Engineer: The target is a YlxR family protein from Propionibacteriaceae, and the binder is a minibinder of 76 residues.
Target sequence: MPTRTCVGCRVAAEQDELTRIVVSDGVFIVDAARRLPGRGAYVHPGCVAQAIRSRGVQRTLKVAAVPSDQLDELLRGLAAGSAV
Starting binder sequence: PTLREDLRRSIRQIRRLVEKRPPDVVINYVAMLIRMIIRRGREAGASAETVEAVVIELIKSAYKLLAEKARREAQQ

Backbone model:
């Protein structure tokens, strides 16, 4: 199982402990099957607050590091559920 | 932006995703949009009836787009 670094806590973890997020047609989406093309950002469901504060998803995906209501709502949904 | 503007934008984005992504990805995106519409409606003081109408229309539009794509693929 590959390891990835969580964009929130910056600690390496096995990929299946993390949620993969990608950009598709200008919006952020969850890649639950980990099969979508492109660069991925990985985050623990428990590290959502840190990921929002740091803009780690935007920086990892090489998009503007500005607030995104859509992304923040996506991330809060991960914290409410343990998995996507 | 109003909830109706959010709805129009959301339908446009769903249409693009339906053409490029599998249905489970589209369904997960719609679920996020529902949560966002409910939260924005609460923050704007919109009535429950107004929020419900927007959410129902979003679901119907998403289903129609997914069903249309499935029919096209079955004809190929």
């Amino acid at each position: 199982m590959p390891t990835r670094t969580c964009v929130g806590c910056r600690v390496a973890a096995e990929q299946d402990e993390l949620t993969r997020i990608v950009v598709s047609d200008g919006v952020f989406i969850v890649d639950a099957a980990r099969r979508l093309p492109g660069r991925g950002a990985y985050v623990h469901p428990g590290c959502v607050a840190q990921a929002i504060r740091s803009r780690g998803v935007q920086r990892t995906l090489k998009v503007a590091a500005v607030p995104s209501d859509q992304l923040d709502e996506l991330l809060r949904g991960l914290a409410a559920g343990s998995a996507v | 932006p109003t909830l109706r503007e959010d709805l129009r934008r959301s339908i446009r984005q769903i249409r693009r995703l339906v053409e490029k992504r599998p249905p489970d990805v589209v369904i997960n995106y719609v679920a996020m949009l529902i949560r966002m519409i409910i939260r924005r409606g609460r923050e704007a003081g919109a009535s429950a009836e107004t929020v419900e109408a927007v959410v129902i229309e979003l679901i119907k539009s998403a289903y129609k787009l997914l069903a249309e794509k499935a029919r096209r693929e079955a004809q190929q």
Every structure and every effect on binding discussed here is computed from models, and none has been tested at the bench.

Engineer: The starting design is the first incumbent. What happens with glutamine in place of Arg35, in the binder's second helix?

Analyst: The mutant scores below the incumbent. The model finds no dependable placement for either version on the target, so there are no contacts to compare. The replacement trades a positively charged side chain for a neutral polar one, but whether the lost charge explains the drop can't be read from these models. Arg35 stays.

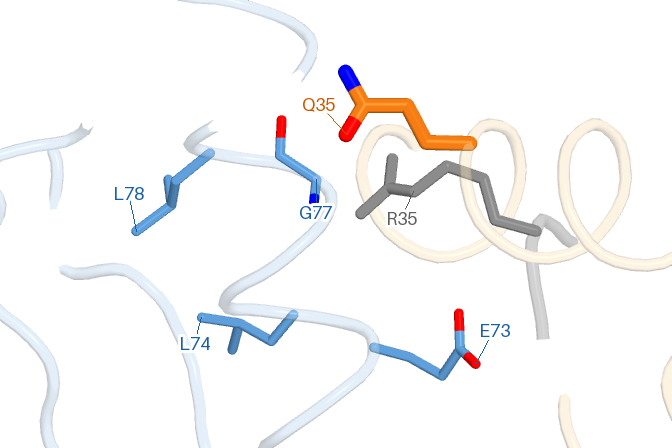
Glutamine in place of the binder's Arg35, with the old side chain in gray, the new one in orange and target residues Glu73, Leu74, Gly77 and Leu78 in blue. Only one of the repeated predictions is pictured each time, with dashes for its possible hydrogen bonds; some don't hold up in repeat predictions, and the text doesn't count them.

Engineer: The next replacement is also in helix 2: proline in place of Arg39. How does it fare?

Analyst: The predicted effect is negative. Again neither version has a reliable pose, so contacts can't explain the result. Proline fits poorly inside a helix, which may be part of the reason, and the arginine's charge goes too. The starting design remains the incumbent.

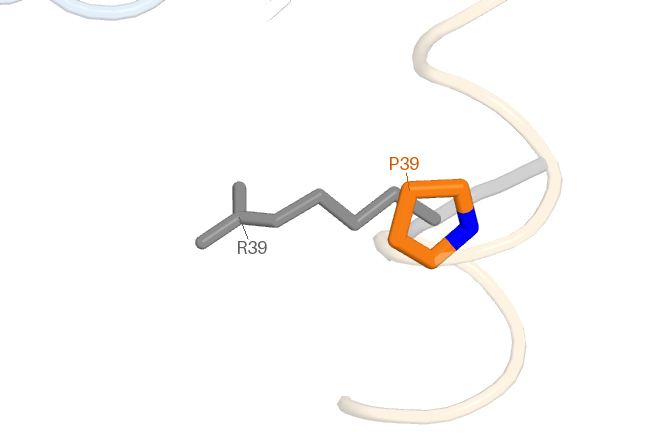
Proline in place of the binder's Arg39, with the old binder laid onto the new pose and no target residue close enough to be drawn.

Engineer: Now two replacements together: methionine in place of Leu17 in helix 1, and phenylalanine in place of Tyr29 in helix 2. What does the pair do?

Analyst: It is predicted to stabilize the complex by a large margin, and the double mutant becomes the incumbent. The model now settles on a defined pose. In it, the binder's Met17 rests against the target's Ile29, and the binder's Phe29 against the target's Val27, both on a target strand. Phenylalanine lacks tyrosine's hydroxyl, which may suit a nonpolar neighbor such as valine. Since the replacements arrive together, neither can be given the credit.

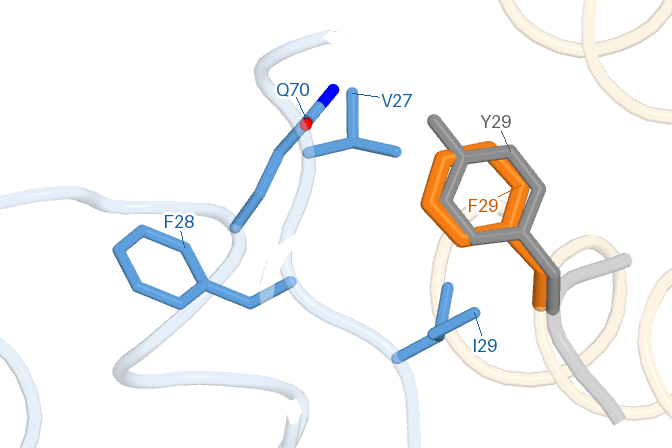
Phenylalanine in place of the binder's Tyr29, with target residues Val27, Phe28, Ile29 and Gln70.

Engineer: On that incumbent, what about phenylalanine in place of Met32, in helix 2?

Analyst: This mutant scores far below the incumbent. Met32 lies against Gln70, Glu73 and Leu74 on a target helix. With phenylalanine there, the model loses its defined pose and those contacts with it. Both side chains are nonpolar, so the likelier problem is shape: a rigid ring may not fit where a slim, flexible chain does. Met32 is kept.

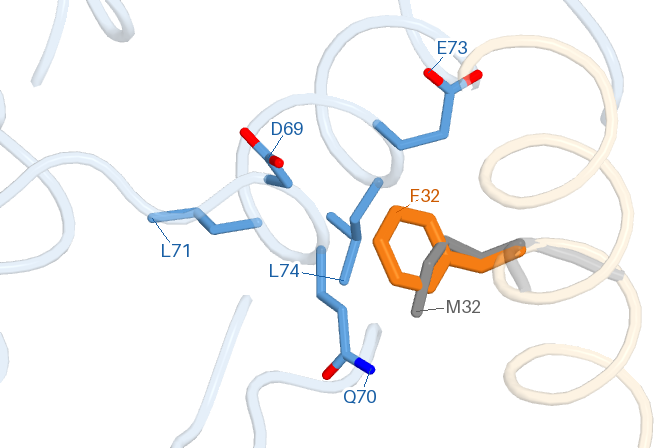
Phenylalanine in place of the binder's Met32, laid onto the earlier design's pose, with target residues Asp69, Gln70, Leu71, Glu73 and Leu74.

Engineer: And alanine in place of Phe29, one of the two residues that have just come in?

Analyst: A large predicted loss. Phe29 covers the target's Val27, and the alanine mutant has no trustworthy pose at all. Alanine is probably too small to fill the space the ring occupies. Phe29 stays in the incumbent.

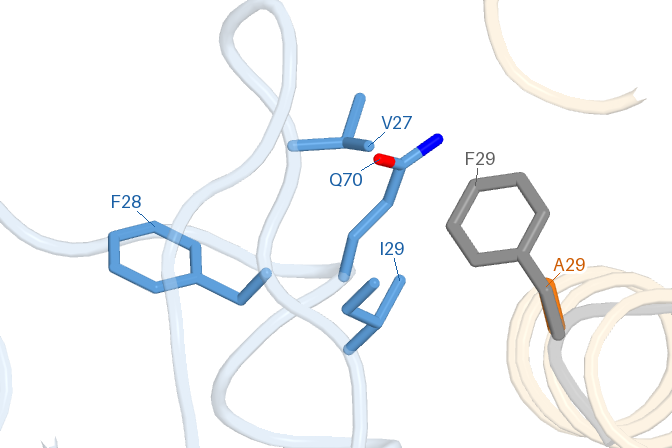
Alanine in place of the binder's Phe29, laid onto the earlier design's pose, with target residues Val27, Phe28, Ile29 and Gln70.

Engineer: Back to position 39, this time with a defined pose to compare against. What does phenylalanine in place of Arg39 do?

Analyst: It is expected to reduce affinity greatly. In the incumbent, Arg39 forms a salt bridge with the target's Glu73 and lies along the target's Arg76, although those two arginines carry the same charge. The mutant has no settled pose. Phenylalanine can't pair with an acid, so the missing salt bridge is a reasonable suspect. Arg39 remains.

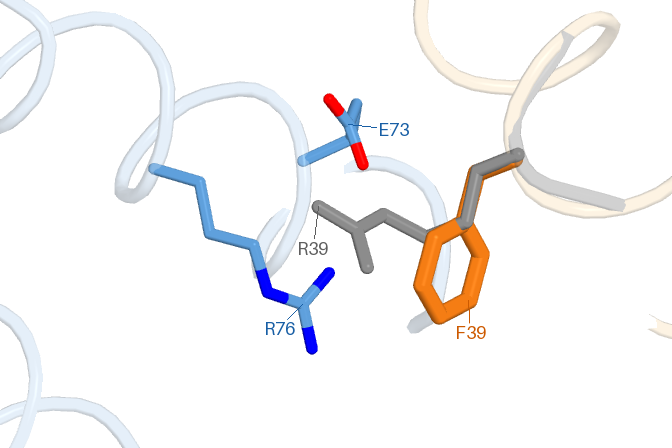
Phenylalanine in place of the binder's Arg39, laid onto the earlier design's pose, with target residues Glu73 and Arg76.

Engineer: Does tyrosine in place of Arg39, which adds a hydroxyl to that ring, change the picture?

Analyst: No, this mutant also scores far below the incumbent, and its pose is equally undefined. Tyrosine is polar at its tip but normally uncharged, so it can't replace the salt bridge to Glu73 either. The same inference covers both aromatic replacements, and Arg39 is retained.

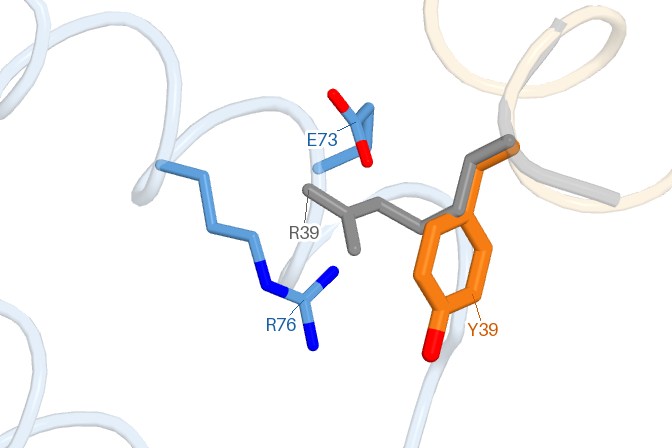
Tyrosine in place of the binder's Arg39, laid onto the earlier design's pose, with target residues Glu73 and Arg76.

Engineer: One residue along in helix 2, what about lysine in place of Arg40?

Analyst: The predicted effect is positive, a plain gain, and Lys40 joins the incumbent. Arg40 forms a salt bridge with the target's Asp69, and Lys40 forms one too, as its matching positive charge allows. The other changes don't account for the gain. The binder's Asp6 now sits near Asp69, acid beside acid, and the salt bridge between the binder's Asp24 and the target's Arg35 disappears. Both would normally count against the mutant, so the reason stays open.

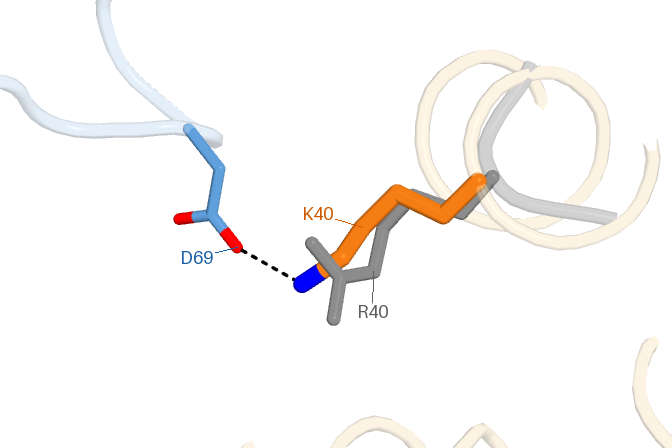
Lysine in place of the binder's Arg40, with target residue Asp69.

Engineer: With Lys40 in place, what does glycine do in place of the binder's Arg35?

Analyst: It is predicted to destabilize the complex severely. Arg35 makes a salt bridge with the target's Glu73, lies against it, and also hydrogen-bonds to its backbone. Glycine has no side chain to do any of this, and the model no longer finds a firm pose. Glycine also tends to loosen helices, so the loss may not come from the contacts alone. The incumbent keeps Arg35.

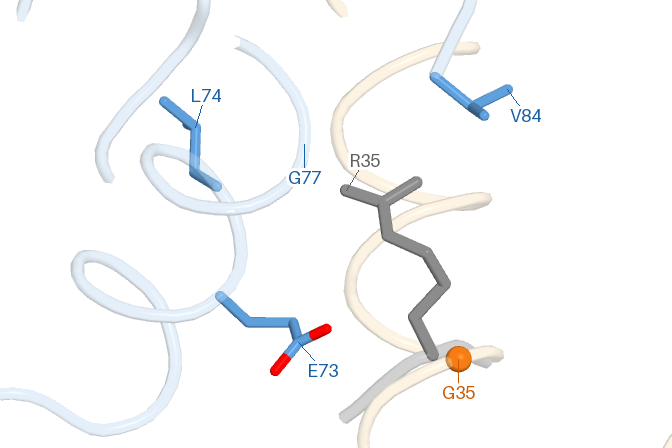
Glycine in place of the binder's Arg35, laid onto the earlier design's pose, with target residues Glu73, Leu74, Gly77 and Val84.

Engineer: The next mutant has two replacements in helix 2: tryptophan in place of Arg35 and threonine in place of Met36. What is the result?

Analyst: A large predicted loss, with no usable pose. Before the change, Arg35 holds Glu73 as just described, while Met36 lies across the target's Asp69, Gln70 and Glu73. Tryptophan is big but uncharged, so it can't restore the salt bridge, and threonine is shorter than methionine. The glycine mutant shows that losing Arg35 can be costly by itself, but the share due to Met36 is unknown. Neither replacement is carried forward.

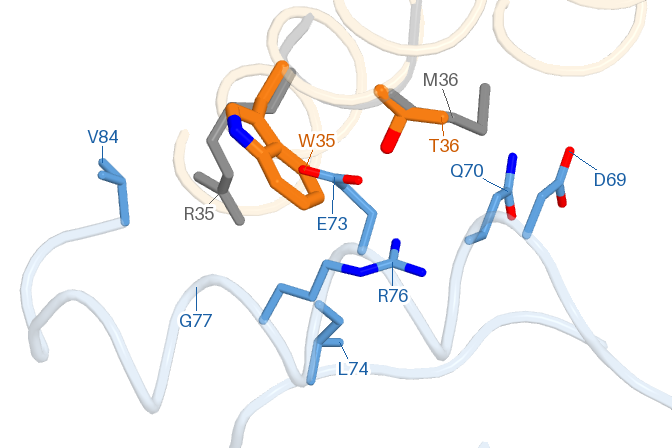
Tryptophan in place of the binder's Arg35 and threonine in place of its Met36, laid onto the earlier design's pose, with target residues Asp69, Gln70, Glu73, Leu74, Arg76, Gly77 and Val84.

Engineer: Moving to the loop between the helices, what about threonine in place of Arg21?

Analyst: This one scores above the incumbent, a plain gain, and Thr21 is carried forward. That may look odd, because Arg21 hydrogen-bonds to the target's Ser24 and covers its Leu36, while Thr21 has no lasting contact with the target. Elsewhere, though, the salt bridge between the binder's Asp24 and the target's Arg35 returns. That recovered charge pair may outweigh what Arg21 gave up, though the models don't prove it.

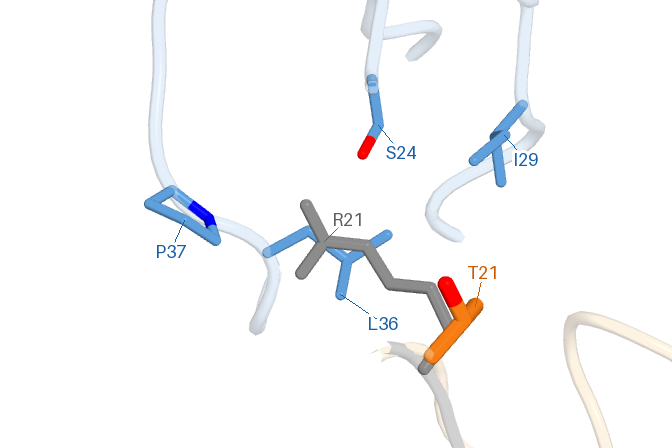
Threonine in place of the binder's Arg21, with target residues Ser24, Ile29, Leu36 and Pro37.

Engineer: Farther along helix 2, how does leucine in place of Arg42 do?

Analyst: It is expected to reduce affinity, by a plain margin rather than a large one. Neither Arg42 nor Leu42 keeps a steady contact with the target, so the interface offers no explanation. A greasy side chain in place of a charged one may matter to the binder itself, but that is only a possibility. Arg42 stays.

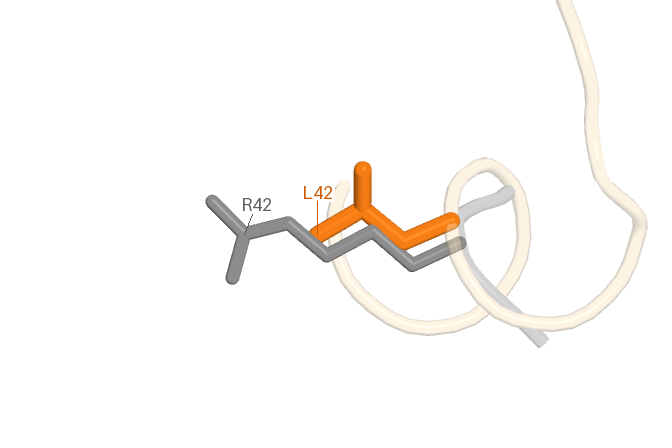
Leucine in place of the binder's Arg42, with no target residue close enough to be drawn.

Engineer: And glutamate in place of Pro23, at the start of helix 2?

Analyst: The mutant scores level with the incumbent. Neither side chain has a stable contact with the target, which fits the lack of any clear effect. With nothing gained, Pro23 is kept.

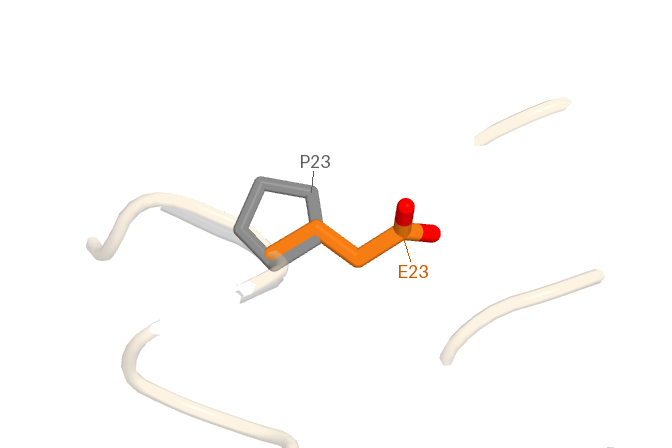
Glutamate in place of the binder's Pro23, with no target residue close enough to be drawn.

Engineer: Position 21 again: what does leucine do in place of the new Thr21?

Analyst: The predicted effect is strongly negative, even though contacts appear. Leu21 reaches the target's Ile29, and the binder's Phe29 now touches the target's Gln70. On the other side of the balance, the binder's Arg9, in helix 1, loses both its salt bridge with Asp69 and its contact with Gln70. Asp6 also moves away from Asp69, which ought to help. The nonpolar contact at Ile29 perhaps comes at the expense of the charge pairing at Asp69. Thr21 stays.

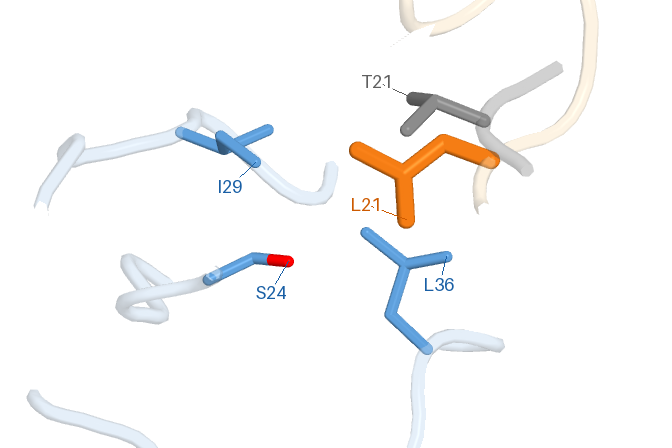
Leucine in place of the binder's Thr21, with target residues Ser24, Ile29 and Leu36.

Engineer: Phe29 has been tried as alanine. What about leucine in its place, which is larger than alanine but has no ring?

Analyst: It scores far below the incumbent. Leu29 still touches the target's Val27, so that contact alone isn't enough. Arg9 again loses its salt bridge with Asp69 and its contact with Gln70, and Asp6 again moves off Asp69. Two new contacts, Arg16 to the backbone of the target's Asp25 and Met17 to its Ser24, don't make up for it. Leucine can't copy the flat shape of the ring, which may be what keeps the rest of the interface in place. Phe29 is retained.

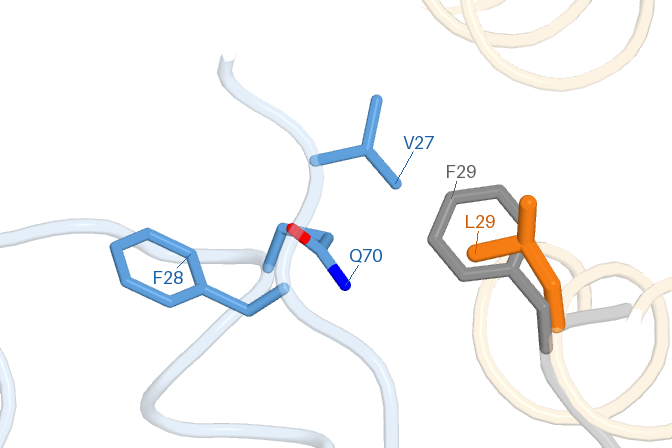
Leucine in place of the binder's Phe29, with target residues Val27, Phe28 and Gln70.

Engineer: Last, glutamate in place of Leu33, in helix 2?

Analyst: It is predicted to destabilize the complex badly. Leu33 lies against the target's Gln70, and with glutamate there the model has no dependable pose. A negative charge in place of a nonpolar side chain is probably unwelcome here, particularly with the target's Asp69 and Glu73 on the same helix as Gln70. Leu33 stays.

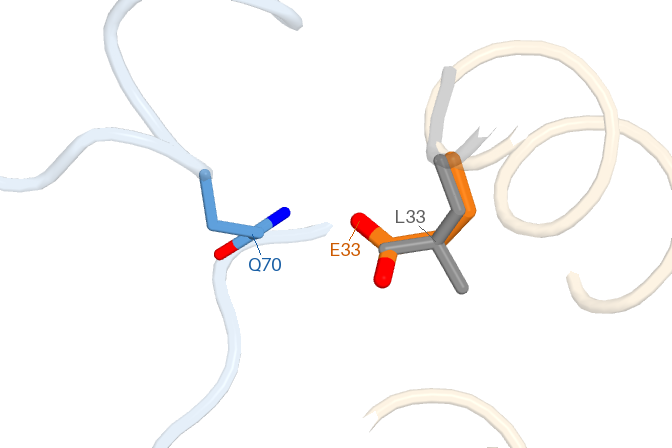
Glutamate in place of the binder's Leu33, with target residue Gln70.

Engineer: Which design is the best overall, then?

Analyst: The incumbent after the threonine replacement. It differs from the start by Met17, Thr21, Phe29 and Lys40, scores far above it, and has a well-defined predicted pose.
Final binder sequence: PTLREDLRRSIRQIRRMVEKTPPDVVINFVAMLIRMIIRKGREAGASAETVEAVVIELIKSAYKLLAEKARREAQQ

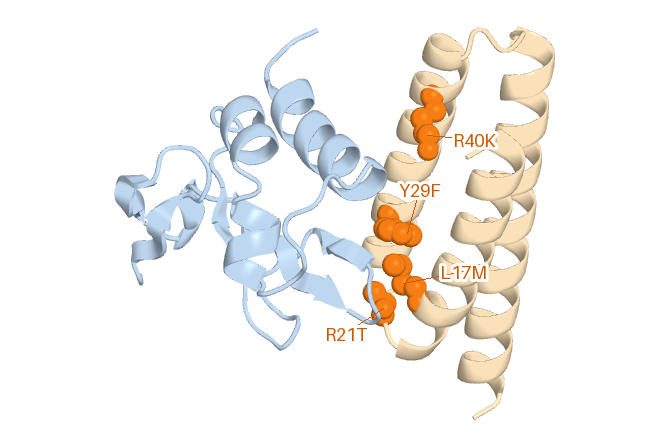
The whole final complex, with the target in pale blue, the binder in pale orange and the side chains that differ from the start as orange spheres.

Engineer: What does this target want from a binder?

Analyst: The predictions favor a binder whose second helix offers positive charge to the acids on the target's helix. Arg35 and Arg39 both pair with Glu73, and every replacement tried at either position scores lower, though tryptophan at 35 is tested only alongside threonine at 36. Position 40 pairs with Asp69 and favors lysine over arginine, for reasons the contacts don't show. Arg9 pairs with Asp69 too. It is never replaced itself, but its contacts vanish in two of the mutants that lose badly.

Between those charges, the predictions favor nonpolar side chains of the right shape. Position 29 needs an aromatic ring against Val27, since alanine and leucine both fail there. Whether phenylalanine beats tyrosine is unsettled, because that change came together with Met17. Position 32 favors flexible methionine over phenylalanine, and position 33 favors leucine over glutamate. Met36 appears useful, but it is never tested alone.

In the loop, position 21 favors small, polar threonine over both arginine and leucine, so more contact there is not better. Position 23 accepts proline or glutamate equally, and Arg42 is best left alone even though it doesn't touch the target. The things to avoid are uncharged side chains at 35 and 39, a negative charge at 33, and any new contact that costs the pairing at Asp69.